# A nanobody against a Pluralibacter copper-binding protein

How do you get a grip on a surface where methionines and aromatic rings lie beside an arginine and exposed backbone? Greasy groups gain from burial, while polar groups need partners to replace the water they lose. That is the problem posed by this site on a copper-binding protein from Pluralibacter.

Our target: MTSAHAETSASAQPQPAAAVYRIHGVVKATAPGAVTLAHEAVPELQWPAMTMPFTLASGLTPPPLKVDQAVEADVSLVDGRYVITAIRPRG

Our starting nanobody: QLQLVESGGGLVQAGGSLRLSCTASGSYFLMGWFRQGPGKEREFVASIKAIDGSTYYVDSVKGRFTISRDNAKNTLYLQMNSLKSEDTAVYYCAALTVRGLTARQHWGKGTRVTVSS

This is the structural model for those sequences.
């Protein structure tokens, strides 16, 4: 097994069930199937605060999102890609 | 697909120094180093943000390791000084990329560092 630290599967097969990371941020842009967040640091991923897009999971129906809205998102690593699996306004 | 090619690992005496390099084939948002020692889980070592060059380190390497970047060569360096036996590990280059609307994690194959006493 080479390359990935994700367990197993260089040879092309499905990843095991991904951990879920809770991310806090502010919506900076929306697009079909994606949202750009200015998010706080994520210690579990060793990410500093950054502004980046996230793909919404297939089949997710998010609440209406507006630019500058504070949100909390659940993010999973799916086939090497970070995907929002749930997103909600943060009160 | 982003390629990450590490080099610079080897055998070194405690107290010595090594410099690791990682060349990326494309742009990234965040790039850095993780390591996995014998029988241990992979742990974070250091990272650098592409946009502003901010650096981040695990506490156990602060003051001994320096991460840096040559933007013209798209190459990341890890200068490791005052090496200890605890630094023995396979060191992996890692990158977070954003292509269009997709964020993706990439890993190099690793380079072995062995610190002998």
């Amino acid at each position: 097994m080479t390359s990935a630290h994700a367990e197993t599967s260089a040879s092309a097969q499905p990843q095991p069930a991904a951990a879920v990371y809770r991310i806090h941020g502010v919506v900076k842009a929306t697009a079909p199937g994606a949202v750009t967040l200015a998010h706080e640091a994520v210690p579990e991923l060793q990410w500093p605060a950054m502004t980046m897009p996230f793909t919404l999971a297939s089949g997710l129906t998010p609440p209406p999102l507006k630019v500058d809205q504070a949100v909390e998102a659940d993010v999973s690593l799916v086939d090497g890609r970070y995907v929002i699996t749930a997103i909600r306004p943060r009160g | 697909q982003l390629q990450l090619v590490e080099s610079g690992g080897g055998l070194v005496q405690a107290g010595g120094s090594l410099r690791l390099s990682c060349t990326a084939s494309g742009s990234y948002f965040l790039m850095g180093w993780f390591r996995q020692g014998p029988g241990k889980e992979r742990e974070f070592v250091a990272s650098i943000k592409a946009i502003d060059g901010s650096t981040y380190y695990v506490d156990s390497v602060k003051g001994r390791f320096t991460i840096s970047r040559d933007n013209a060569k798209n190459t990341l360096y890890l200068q490791m000084n005052s090496l200890k036996s605890e630094d023995t590990a396979v060191y992996y280059c890692a990158a977070l990329t954003v292509r269009g609307l997709t964020a993706r994690q990439h890993w190099g194959k690793g380079t072995r560092v062995t610190v002998s006493s």

Every structure and outcome here is a computer's prediction of binding, with nothing measured. Each round makes substitutions in the baseline, the best design so far. Numbering is sequential along each chain, and residues are the nanobody's unless I assign them to the target.

## The strand contact and the tryptophan loop

Round 1 pairs A103→Q with Q105→Y. Both old residues rest against target Y82, and their backbones hydrogen-bond to target Y82 and G80, respectively. The modelled interface deteriorates sharply, and the nanobody cannot be placed reliably. Larger side chains may crowd the backbone pairing, but we cannot blame either alone.

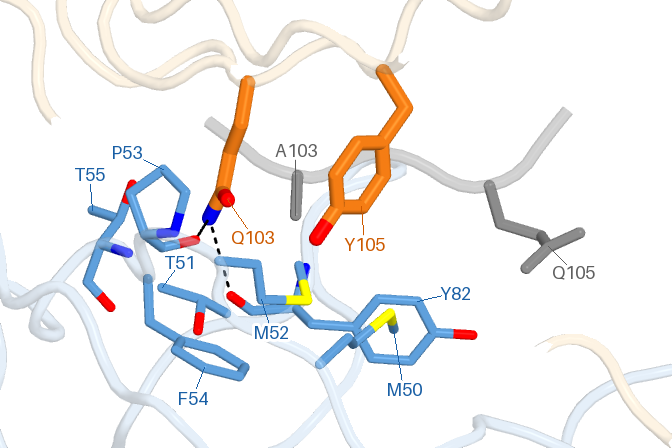
A103→Q and Q105→Y near target M52, F54 and Y82, with old side chains gray, new ones orange and target residues blue. In every panel, a dashed line is a polar contact in that particular model; a bond that most other predictions lack is treated as absent in the text.

Round 2 tries L30→E and L101→V. L30 lies against target W47 and P48, while L101 touches target A34 and P53 and bonds through its backbone to target T55. This is a far poorer predicted binder. It docks differently, with E30 grazing target G80 and V101 grazing target P16 to A18. Burying a charge beside tryptophan is one plausible cost.

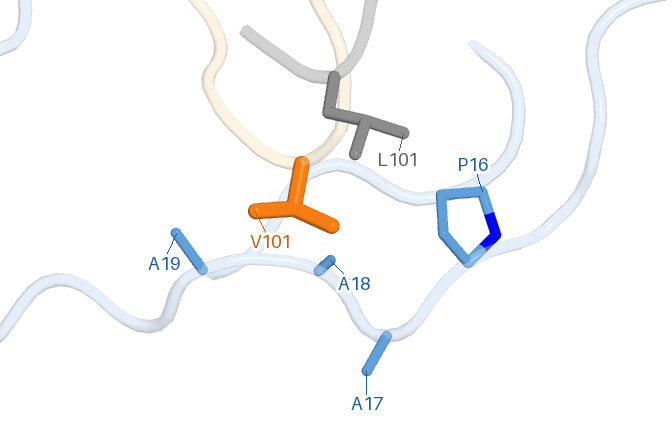
L101→V near target P16 to A19, with the old binder laid onto the new pose.

Round 3 brings R104→Y and Q105→I. R104 bonds to target D79's backbone and touches target G80 and the similarly charged R81; Q105 hydrogen-bonds to target G80 and Y82. The modelled interface improves, making this our baseline. Y104 rests on target R81, and I105 keeps the backbone bond while nestling against target L77, G80 and Y82. L101 and T102 also gain bonds to target T55. Less repulsion and better nonpolar packing could both contribute.

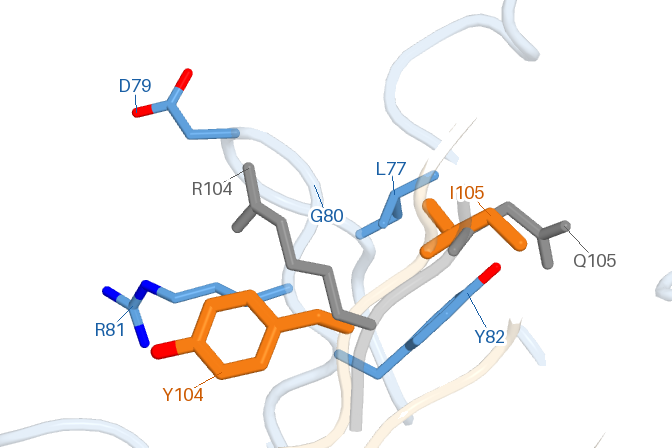
R104→Y and Q105→I beside target L77, D79, G80, R81 and Y82.

In round 4, I105→H replaces the isoleucine touching target L77, G80 and Y82. By the model, the variant is much less likely to bind. The pose shifts, and histidine hydrogen-bonds to target Y82 but loses target L77. Apparently that bond is a poor trade for nonpolar contact.

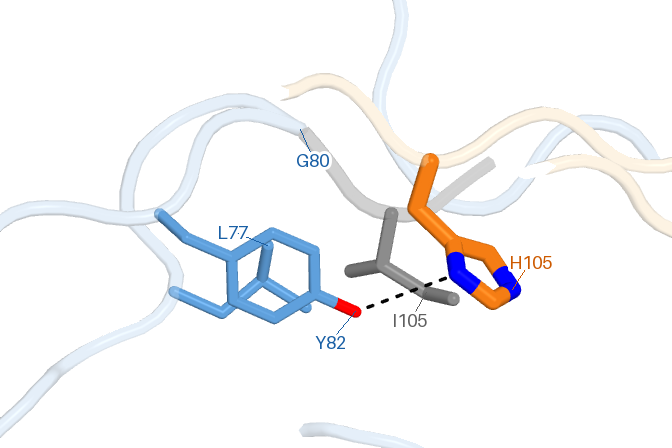
I105→H beside target L77, G80 and Y82.

Round 5 combines L30→D and T102→S. L30 now covers target W47, P48 and M50, while T102 bonds to target T55 and touches target R81. The pair is predicted to diminish binding greatly, and no dependable pose emerges. I suspect the aspartate, a charge on a greasy patch, since serine at least preserves threonine's hydroxyl.

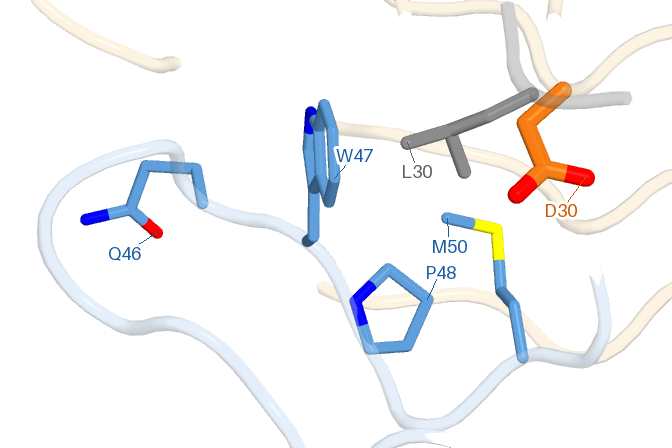
L30→D near target W47, P48 and M50, with the variant laid onto the baseline pose.

Round 6 makes L30→G, at that same patch, and V98→I, where valine touches target P53. Predicted binding falls steeply, leaving no trustworthy contacts to inspect. Glycine probably leaves the patch uncovered, though the bulkier isoleucine could also interfere.

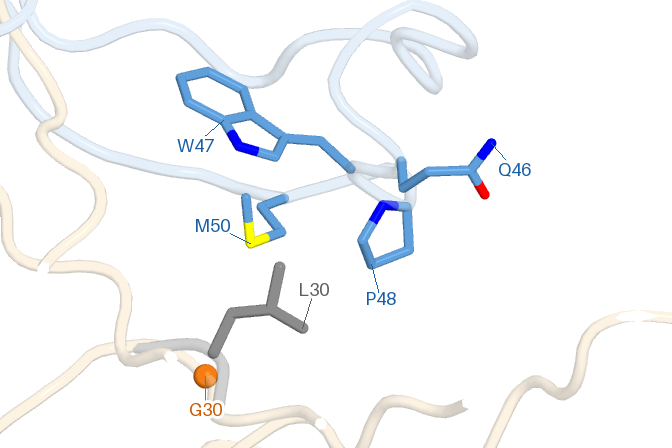
L30→G near target W47, P48 and M50, with the variant superimposed on the baseline pose.

## The nanobody's long loop

Round 7 tests R99→E and T102→A. R99 has no lasting partner, whereas T102 contacts target T55 and R81. We get a better predicted binder and carry both substitutions forward. In a shifted pose, E99 also lacks a steady partner and A102 still touches target R81, but positions 101 and 102 lose their bonds to target T55. These contacts do not explain the gain.

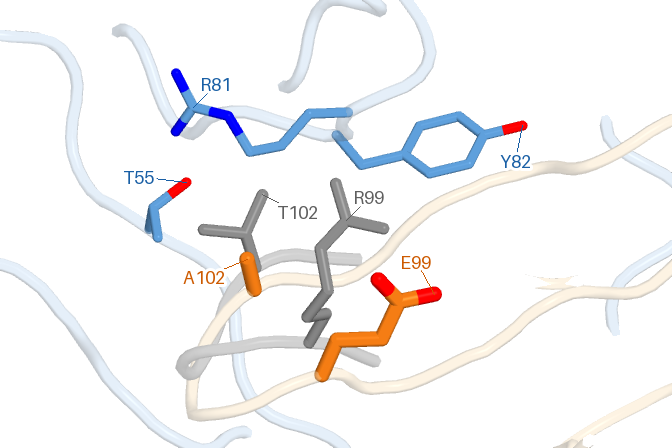
R99→E and T102→A, with target T55, R81 and Y82.

With I105→Q, round 8 puts glutamine back where isoleucine meets target L77, G80 and Y82. The modelled interface deteriorates badly, and the docking becomes uncertain. As with histidine, a polar side chain seems ill suited to the surface around target L77.

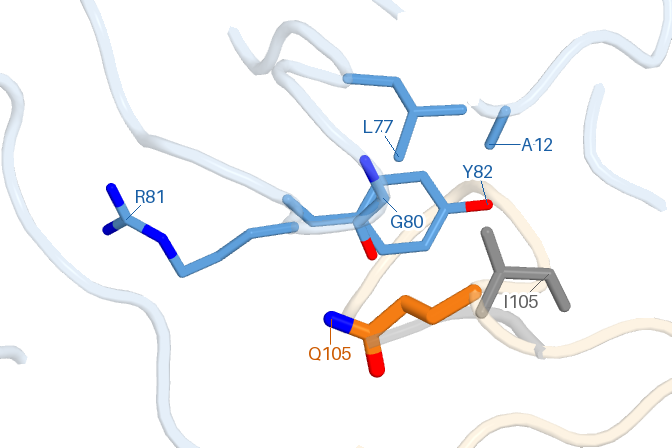
I105→Q near target L77, G80 and Y82, with the variant laid onto the baseline pose.

Round 9 joins L101→I to A102→R. The leucine sits on target A34 and P53, the alanine on target R81. Binding becomes far less likely, by the model, with no reliable placement. The new arginine may repel the target's, or isoleucine's branching may fit poorly.

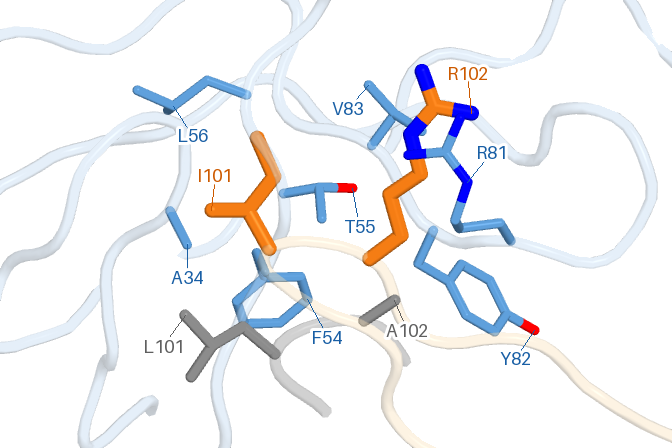
L101→I and A102→R near target A34, T55 and R81, with the variant superimposed on the baseline pose.

## Around target M52

Round 10 makes one substitution, F29→I, where phenylalanine leans on target M52. It is predicted to boost binding and joins the baseline. Isoleucine keeps that partner, while L101 loses its packing against target P53, and A103 its packing against target Y82. A smaller aliphatic group may suit the methionine better, though the contacts alone do not show why.

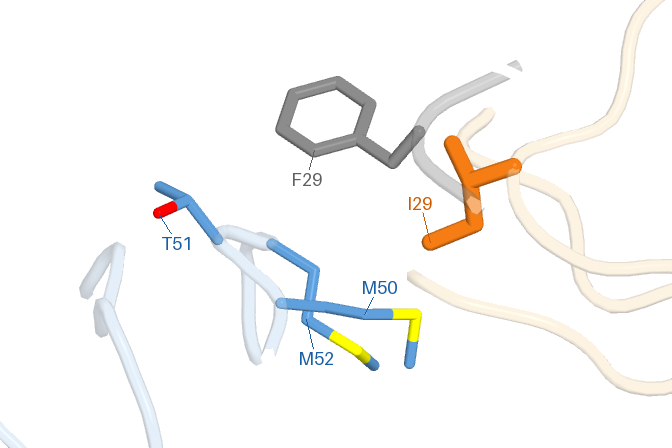
F29→I beside target M50, T51 and M52.

Round 11 tries A103→P, where alanine pairs its backbone with target Y82. Predicted binding is about level, so alanine stays. Proline retains the bond and touches target M52, F54 and Y82. L101 regains target P53 and T55, while L96 loses target M50. Extra contacts need not add up to a better design.

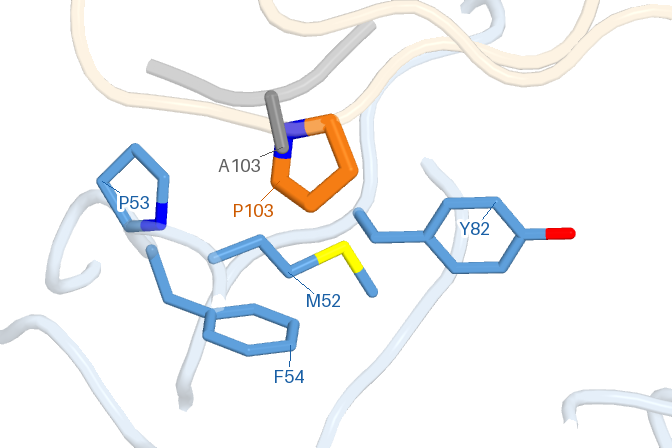
A103→P among target M52, P53, F54 and Y82.

## Target R81, its neighbours and the tryptophan patch

In round 12, A102→E changes the alanine resting on target R81. The modelled interface holds roughly steady, and the baseline stands. Glutamate touches the same arginine, and L101 recovers target P53. Perhaps the cost of shedding water offsets the attraction between opposite charges.

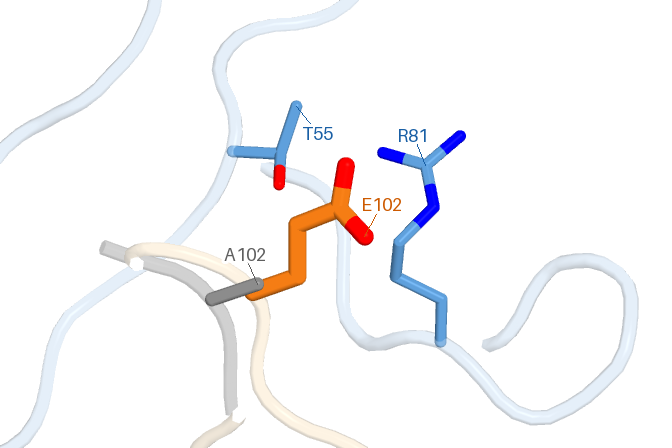
A102→E near target T55 and R81.

Round 13 couples A102→V, beside target R81, with I105→T, where isoleucine meets target L77, G80 and Y82. The result is a much poorer predicted binder. Most contacts survive, although threonine holds target G80 only through the backbone bond. Its polarity would fit the pattern at 105, but valine may share the blame.

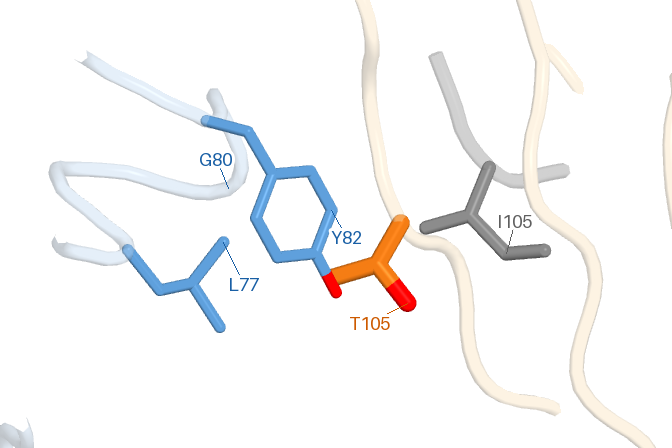
I105→T beside target L77, G80 and Y82.

Round 14, Y104→F, removes the hydroxyl from the ring lying against target R81. By the model, binding is about as likely as before, and we keep tyrosine. The pose shifts, with phenylalanine touching target G80 and R81. The hydroxyl appears dispensable.

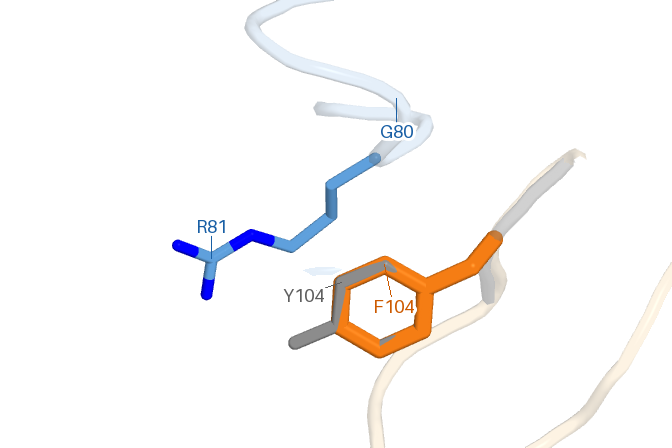
Y104→F beside target G80 and R81.

Round 15 applies L30→R to the leucine covering target W47, P48 and M50. The modelled interface deteriorates severely. The nanobody adopts a different pose, with arginine bonding to target G80's backbone. Here position 30 changes alone, supporting the inference that this patch needs a nonpolar partner.

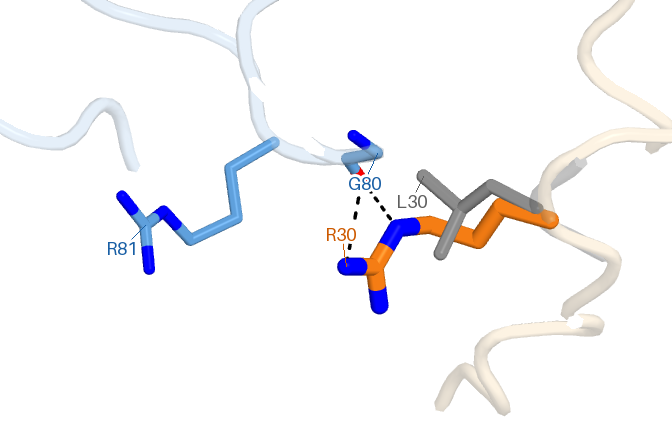
L30→R near target G80 and R81, with the old binder laid onto the new pose.

Round 16 introduces A102→S and A103→S, where the alanines contact target R81 and Y82, respectively. Predicted binding hardly moves, and neither is kept. S102 adds a hydrogen bond to target T55, S103 adds one to target P53's backbone, and Y104 reaches target G80. The new bonds may merely replace bonds to water.

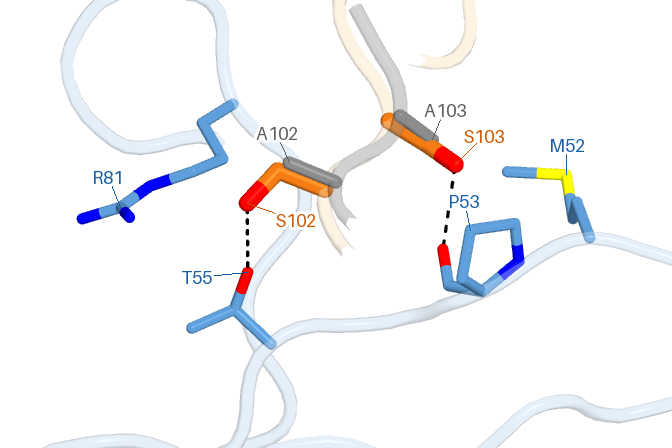
A102→S and A103→S near target M52, P53, T55 and R81.

Round 17 makes Y104→R and I105→Q, replacing the ring on target R81 and the isoleucine on target L77, G80 and Y82. Together they are predicted to diminish binding, so the baseline stays. In a shifted pose, R104 bonds to target D79 but approaches the positive target R81. Q105 bonds to target Y82 but misses target L77, and L96 loses target M50. Repulsion and lost packing probably outweigh the added bonds.

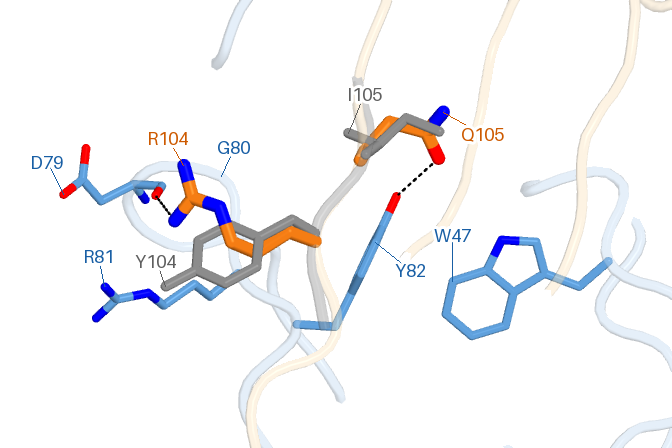
Y104→R and I105→Q near target D79 to Y82, with the old binder laid onto the new pose.

## The whole interface

The best design comes from round 10 and carries F29→I, R99→E, T102→A, R104→Y and Q105→I. It is a far better predicted binder than the start, with a confidently modelled interface.

Its sequence: QLQLVESGGGLVQAGGSLRLSCTASGSYILMGWFRQGPGKEREFVASIKAIDGSTYYVDSVKGRFTISRDNAKNTLYLQMNSLKSEDTAVYYCAALTVEGLAAYIHWGKGTRVTVSS

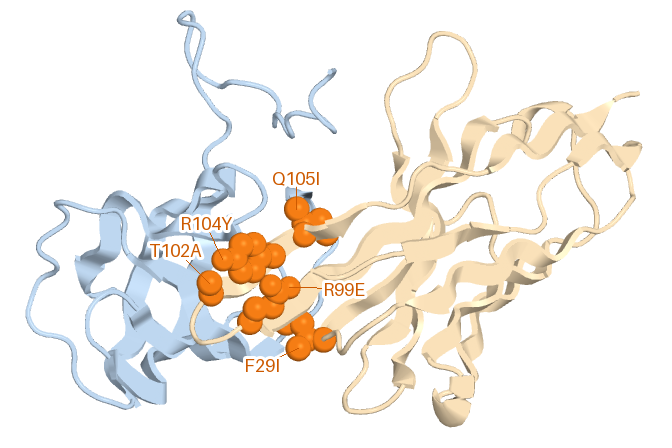
The final complex, with the target pale blue, the nanobody pale orange and side chains that differ from the start as orange spheres.

So what does this target want? The predictions favor nonpolar side chains at two positions above all: leucine at 30, over target W47, P48 and M50, and isoleucine at 105, against target L77, G80 and Y82. They also prefer isoleucine to phenylalanine at 29, on target M52. Backbone bonds tie 103 and 105 to target Y82 and G80. F44, K49, Y56, L96, V98 and L101 complete the interface, though none is varied alone.

There is more latitude in between. The model accepts alanine, serine or glutamate at 102, alanine, serine or proline at 103, and tyrosine or phenylalanine at 104. It argues against charge or glycine at 30, polar side chains at 105 and, more tentatively, positive charge beside target R81. Added hydrogen bonds alone bring no clear predicted gain, so keep the nonpolar patches covered.